# Substitutions in a nanobody designed against an HMA domain-containing protein

The starting design was a 123-residue nanobody (VHH) modelled against a helical surface and adjoining loop of an HMA domain-containing protein from Pseudomonadota. All structures and binding outcomes described here were computed, not measured.

Target sequence: MIFFIIGALPNAIAWAQESTTTVIQVDGLSCPFCTYGLEKQLKKVVGVGSVSIDMKEGKATITMQQSVDDSVLRQAVEKAGFTARNISHR

Starting nanobody sequence: QVQLVESGGGLAKPGGSLRLSCVATGTSFRFLLAGWYRQAPGKDRELVAEIFINGNANYADSVKGRFTISRDDAKNAVYLQMSDLKSEDTAVYYCNIDLPPEPGYYPDADEYWGQGTRVTVSS

This is the structural model for those sequences.
Amino acid sequence: MIFFIIGALPNAIAWAQESTTTVIQVDGLSCPFCTYGLEKQLKKVVGVGSVSIDMKEGKATITMQQSVDDSVLRQAVEKAGFTARNISHR
Amino acid sequence: QVQLVESGGGLAKPGGSLRLSCVATGTSFRFLLAGWYRQAPGKDRELVAEIFINGNANYADSVKGRFTISRDDAKNAVYLQMSDLKSEDTAVYYCNIDLPPEPGYYPDADEYWGQGTRVTVSS
């Protein structure tokens, strides 16, 4: 009489790091041509996936593939010639 | 067809100055981003300076305070004023320009490179 049921399932869960959303309130988003530089600088940051810029709301919405210090994001915004007012993570 | 014409390179002594110029032909659009890169023999190409359409400029730490990037949109030109030149500034310098592919479409851009101008700093 044998009651051996199969051990733990073979789950090599490939850890797809769940991306998170970060919203940056950005001062100075009043020039459509100027937003090119902001998007380019944010995309250079390791861990940033997508970038979406909303000029009406003055914000950049980014997907994050890994955690990044707020200071790194502020520096990227400053290198593009803008100021980051507020950074919110979801 | 867009083409970049670079000039102003050559031979300089340590402590000397050179002014690099890059003029774009075949376009009337303003540069979304313009910059200078350099490559020394056996090394990777590195950013030296860049200037955005809003006028904001960034510099590599190694040239900060010695080099000044500027742009003249009326001439479709970008310049690099190089002062206090050092032997480690010896490299081929490349102009790099981003232009909109068509009017009114600016999240996307076409990237252009110059053919390079040599700068040699030696005593």

Residues are numbered sequentially along each chain, not by an antibody scheme. In the nanobody's CDR1, L32 lay against target F33 and Y36, and L33 against target K40. In CDR2, F52 covered target G37, Q41 and A80, I53 met target F33 and C34, and E50 hydrogen-bonded to target Q41 and paired with target K44. N54 hydrogen-bonded to the target backbone at A80, and N56 and N58 did so at K79. In CDR3, D98 engaged target Y36 and K40, while Y106 and A109 rested on target F33 and Y36, respectively.

Each trial made substitutions in the parent sequence, meaning the best design up to that point, and was compared with it.

## 1. L32Y and D98E

Predicted binding was reduced by L32Y with D98E. Tyrosine put a larger ring where leucine had fitted against target F33 and Y36. Glutamate lengthened the side chain that had hydrogen-bonded to target Y36 and formed a salt bridge with target K40. Either could have disturbed the fit, but no reliable pose emerged to show the new contacts.

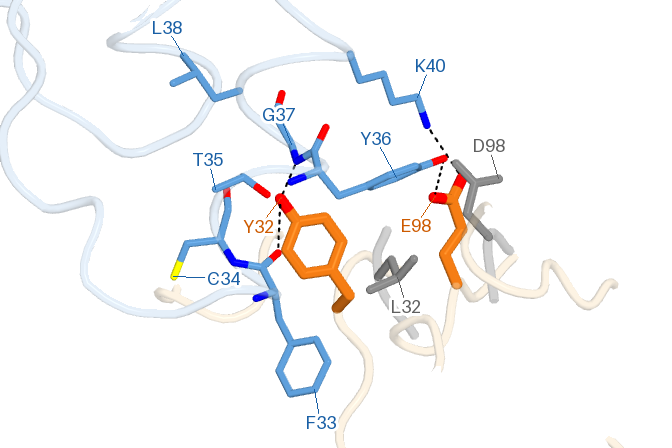
L32Y and D98E near target F33, Y36 and K40, with old side chains gray, new ones orange and target residues blue. Throughout, dashed lines are the polar contacts of just the one model drawn; the text goes by what most predictions agree on, which may be fewer bonds.

## 2. L32Y and D98F

Pairing L32Y with D98F was disfavored by the calculation, and the binding mode was uncertain. Phenylalanine could supply neither the hydrogen bond to target Y36 nor the charge opposite target K40, and any aromatic packing from the two new rings apparently failed to compensate.

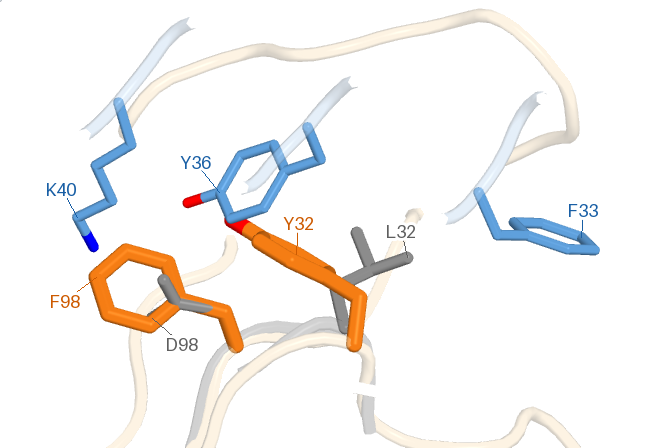
L32Y and D98F laid onto the earlier design's pose, beside target F33, Y36 and K40.

## 3. F52N and D98L

With F52N and D98L, the modelled interface deteriorated. Asparagine offered less nonpolar surface than the ring that had covered target G37, Q41 and A80, while leucine lacked aspartate's polar links to target Y36 and K40. Without a dependable pose, neither loss could be singled out, and the starting design remained the parent sequence.

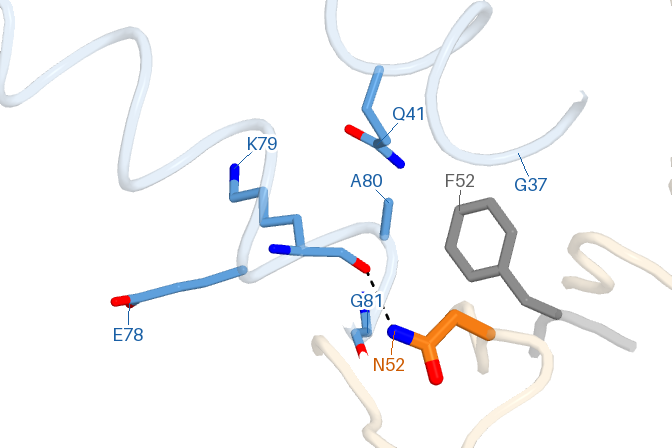
F52N with target G37, Q41 and A80.

## 4. F29S and L33I

F29S and L33I, both in CDR1, improved predicted binding. Position 29 had no stable contact with the target before or after. Position 33 shifted from target K40 to target Y36, whose ring may have been a better partner for a branched hydrocarbon side chain. The two effects were not separated, and both substitutions entered the parent sequence.

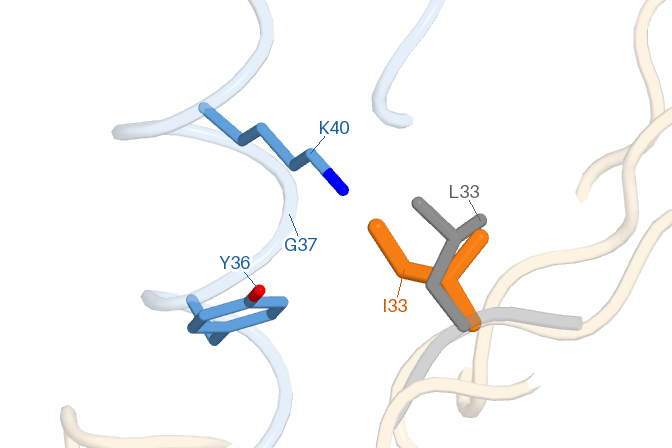
L33I with target Y36, G37 and K40.

## 5. L32I and N56R

Combining L32I with N56R greatly reduced predicted binding and left the pose unresolved. Isoleucine branches closer to the backbone than leucine, which may have altered the fit against target F33 and Y36. Arginine replaced a short amide that had hydrogen-bonded to the target K79 backbone and lain against target A80 and G81, plausibly overshooting that site.

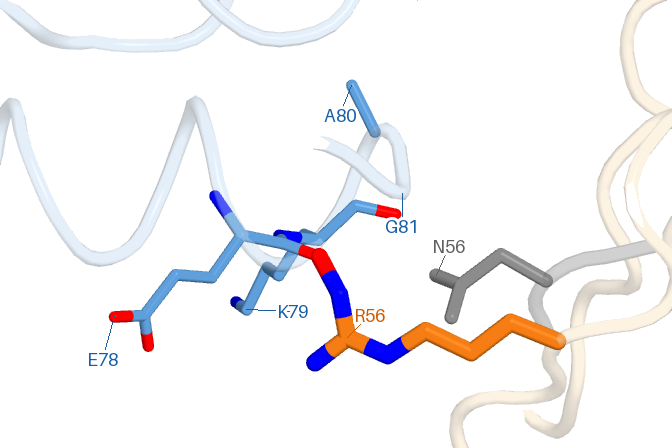
N56R with target K79, A80 and G81.

## 6. L32I and Y106V

The modelled interface deteriorated sharply with L32I and Y106V. Both original side chains had pressed against target F33, and valine has much less reach than tyrosine. Poorer coverage of that ring was a possible cause, though the model gave no trustworthy placement.

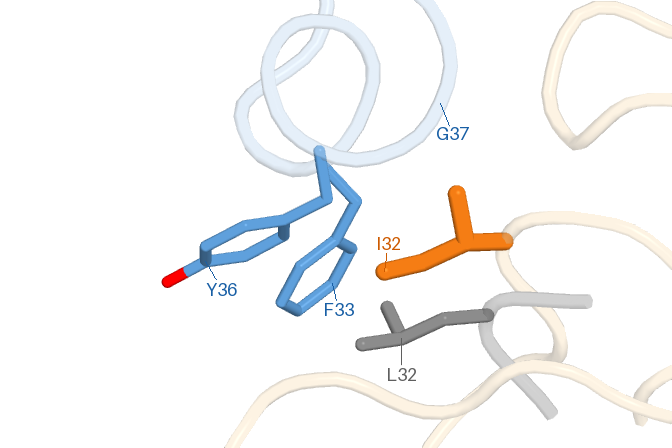
L32I with target F33, Y36 and G37.

## 7. D98K and Y106R

D98K with Y106R was strongly disfavored by the calculation, which found no convincing pose. Lysine placed a positive charge where aspartate had paired with target K40, inviting repulsion. Arginine also replaced the aromatic partner of target F33 with a flexible, charged side chain.

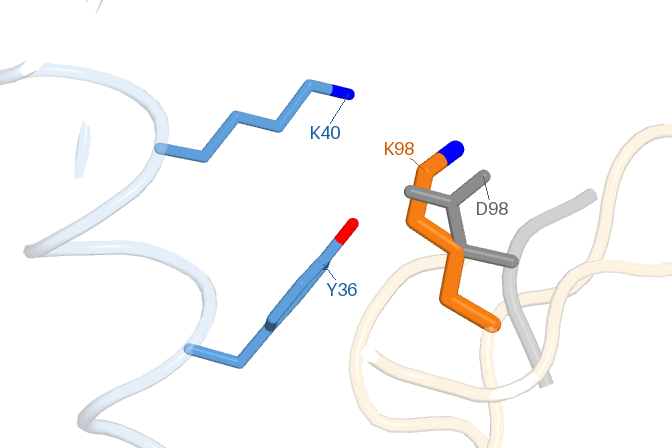
D98K with target Y36 and K40.

## 8. L32F and N54Y

Predicted binding was greatly reduced by L32F and N54Y. Rings replaced both the leucine against target F33 and Y36 and the small amide bonded to the target A80 backbone. Crowding or loss of that hydrogen bond could have been responsible, but the pose was too uncertain to tell.

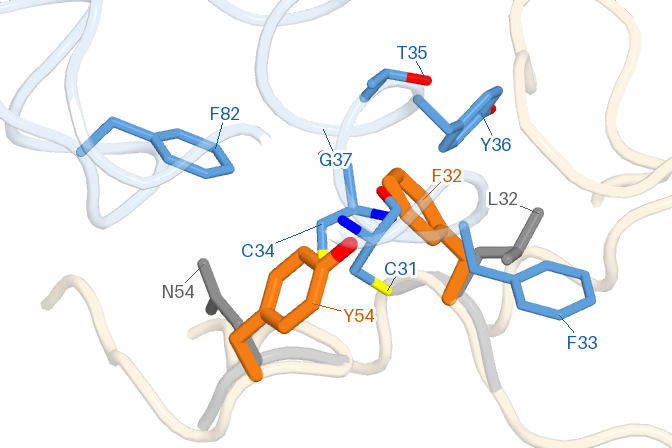
N54Y and L32F laid onto the earlier design's pose, near target F33, C34, Y36 and F82.

## 9. L32Y and F52V

Under L32Y and F52V, the modelled interface deteriorated markedly and no clear binding mode remained. Glycine has no side chain, so target G37 offered a flat patch suited to the ring of F52. Valine probably covered it less well, while tyrosine added bulk beside target F33 and Y36.

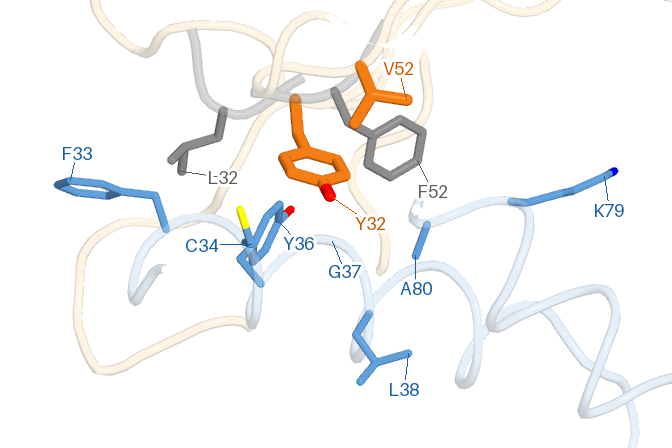
L32Y and F52V near target F33, Y36, G37 and A80.

## 10. N58H and D98E

The calculation strongly disfavored N58H with D98E. N58 had rested on target K79 and hydrogen-bonded to its backbone. Histidine can also donate a hydrogen bond, and glutamate kept the negative charge that had paired with target K40, but both changed the geometry. The lack of a reliable pose suggested that similar chemistry was not enough.

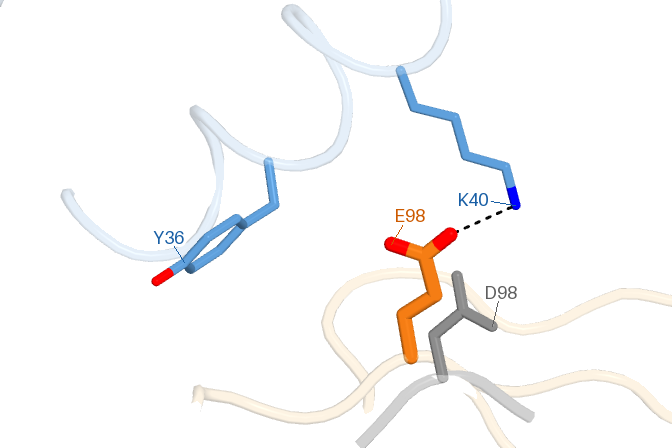
D98E with target Y36 and K40.

## 11. L32M and N58Q

L32M with N58Q caused a large reduction in predicted binding. Methionine kept a hydrophobic group for target F33 and Y36, and glutamine kept an amide for the target K79 backbone. Both are longer and more flexible than the originals, which may explain why no pose was well defined.

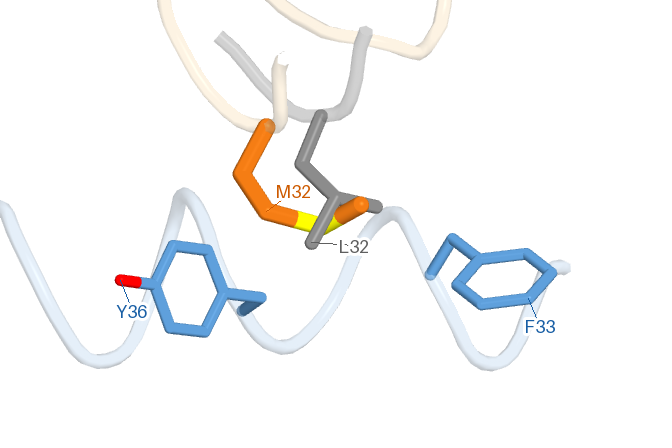
L32M with target F33 and Y36.

## 12. F52R and P107W

F52R and P107W made the modelled interface deteriorate severely, leaving the placement in doubt. Arginine brought charge to the uncharged patch of target G37, Q41 and A80. Tryptophan added considerable bulk in CDR3, where proline had only grazed target Y36.

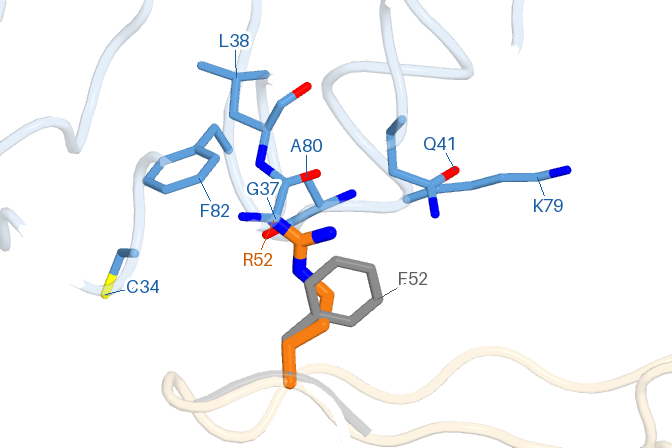
F52R laid onto the earlier design's pose, near target G37, Q41 and A80.

## 13. L32Y and D98E

Applied to the parent sequence carrying S29 and I33, L32Y and D98E greatly reduced predicted binding. As in trial 1, no credible pose formed, again suggesting that the original side chains better fitted the target surface around F33, Y36 and K40.

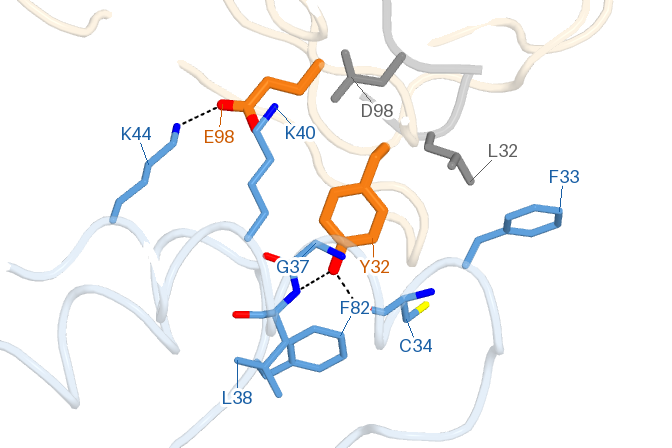
L32Y and D98E near target F33, G37 and K40.

## 14. D98T and Y105E

D98T with Y105E was heavily disfavored by the calculation. Threonine could still form hydrogen bonds but had no charge to pair with target K40. Y105 had made no persistent target contact, although it might have supported CDR3. The pose was indeterminate, and the parent sequence was retained.

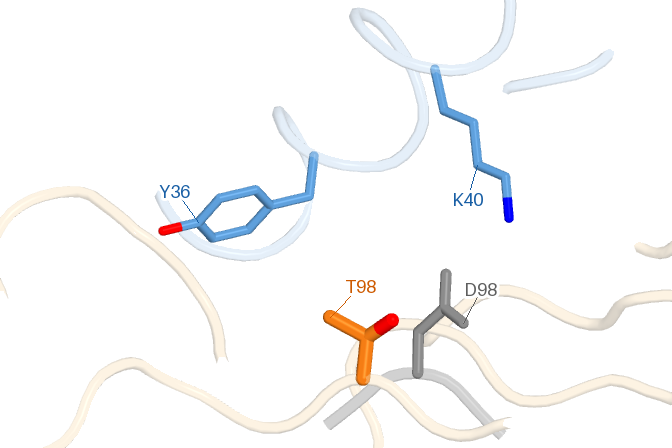
D98T with target Y36 and K40.

## 15. G104N and D108S

The modelled interface improved with G104N and D108S in CDR3. Neither original residue had consistently touched the target, whereas N104 brushed target F33 and S108 brushed target Y36. Such light contacts did not clearly explain the gain, which might have come from restricting a flexible glycine or removing a charge. Both substitutions were carried forward.

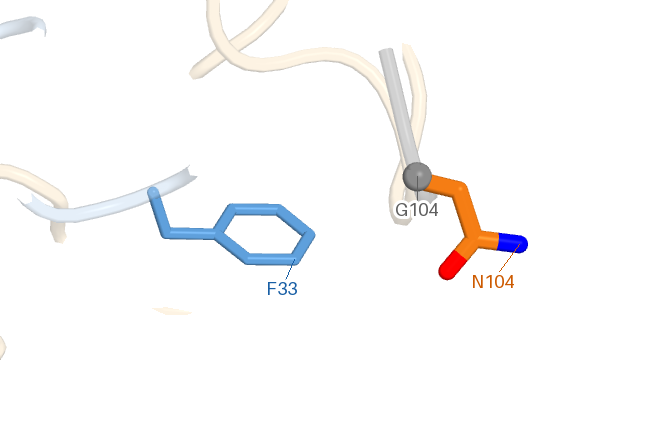
G104N with target F33.

## 16. L32A and S108Q

Predicted binding was sharply reduced with L32A and S108Q, and no dependable pose was found. Alanine removed most of the side chain that had met target F33 and Y36, probably leaving a gap. Glutamine also enlarged a residue that had only skimmed target Y36.

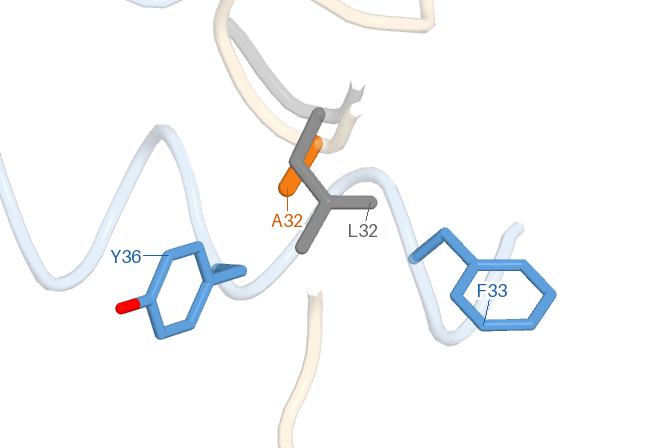
L32A with target F33 and Y36.

## 17. P107R and E111I

P107R with E111I was favored by the calculation. Proline had lightly touched target Y36 and E39, and arginine kept only the marginal Y36 contact, with no salt bridge. E111 had lacked a stable contact, while isoleucine grazed target Y36 and K40. The added nonpolar surface may have helped, though these contacts explained little. Both substitutions joined the parent sequence.

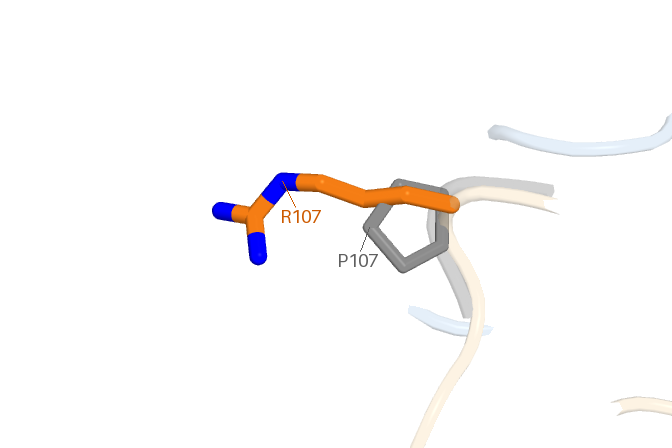
P107R, with no target residue close enough to be drawn.

## 18. N104G and I111E

The reversions N104G and I111E reduced predicted binding. Position 104 still brushed target F33 as glycine, but glutamate at 111 lost the light contacts with target Y36 and K40. This suggested that N104, I111 or both were useful, and both were kept.

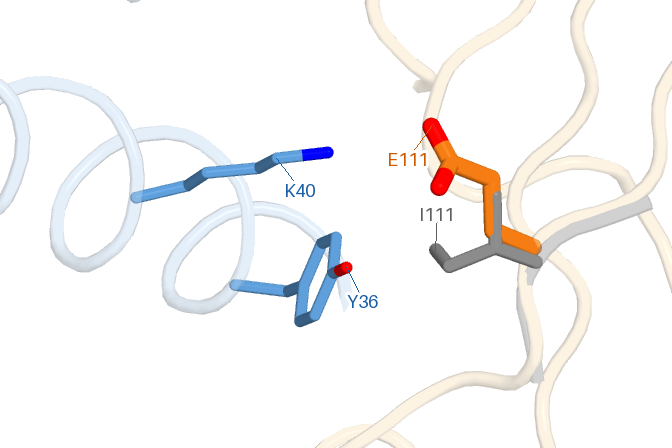
I111E with target Y36 and K40.

## The final design

The best design came from trial 17 and carried F29S, L33I, G104N, P107R, D108S and E111I. Its predicted binding was greatly improved over the start, and its interface was modelled with confidence. Most original contacts persisted, although those of E50 were no longer seen. In addition, I33 lay against target Y36, N54 reached target C34, and Y106 reached target P32.

Final nanobody sequence: QVQLVESGGGLAKPGGSLRLSCVATGTSSRFLIAGWYRQAPGKDRELVAEIFINGNANYADSVKGRFTISRDDAKNAVYLQMSDLKSEDTAVYYCNIDLPPEPNYYRSADIYWGQGTRVTVSS

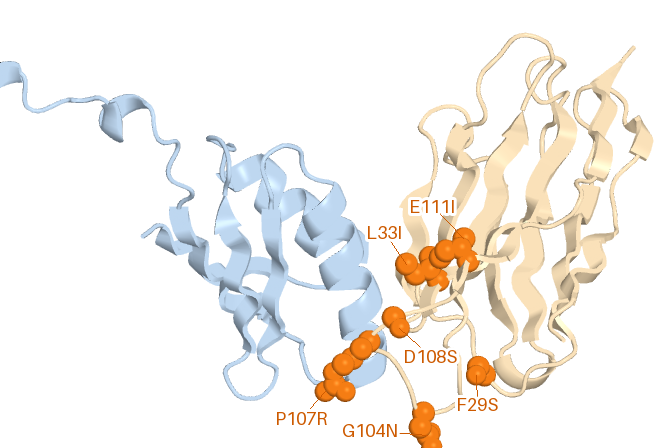
The final complex, with the target pale blue, the nanobody pale orange and side chains that differ from the start as orange spheres.

## What the predictions favored

The predictions favored nonpolar coverage of target F33 and Y36, supplied by nanobody L32, I33, I53, Y106 and A109, and an aromatic ring at nanobody position 52 over target G37, Q41 and A80. They also favored short polar side chains: asparagines at nanobody positions 54, 56 and 58 for the target backbone at K79 and A80, and aspartate at 98 for target Y36 and K40.

Every variant that replaced nanobody L32, F52, N54, N56, N58, D98 or Y106 was disfavored, even with conservative replacements. Substitutions always came in pairs, so the individual costs remained uncertain. The calculations nevertheless argued against changing the size or shape of these side chains, or removing the negative charge facing target K40. The gains came from CDR1 positions 29 and 33 and the lightly engaged parts of CDR3, with that central set left intact.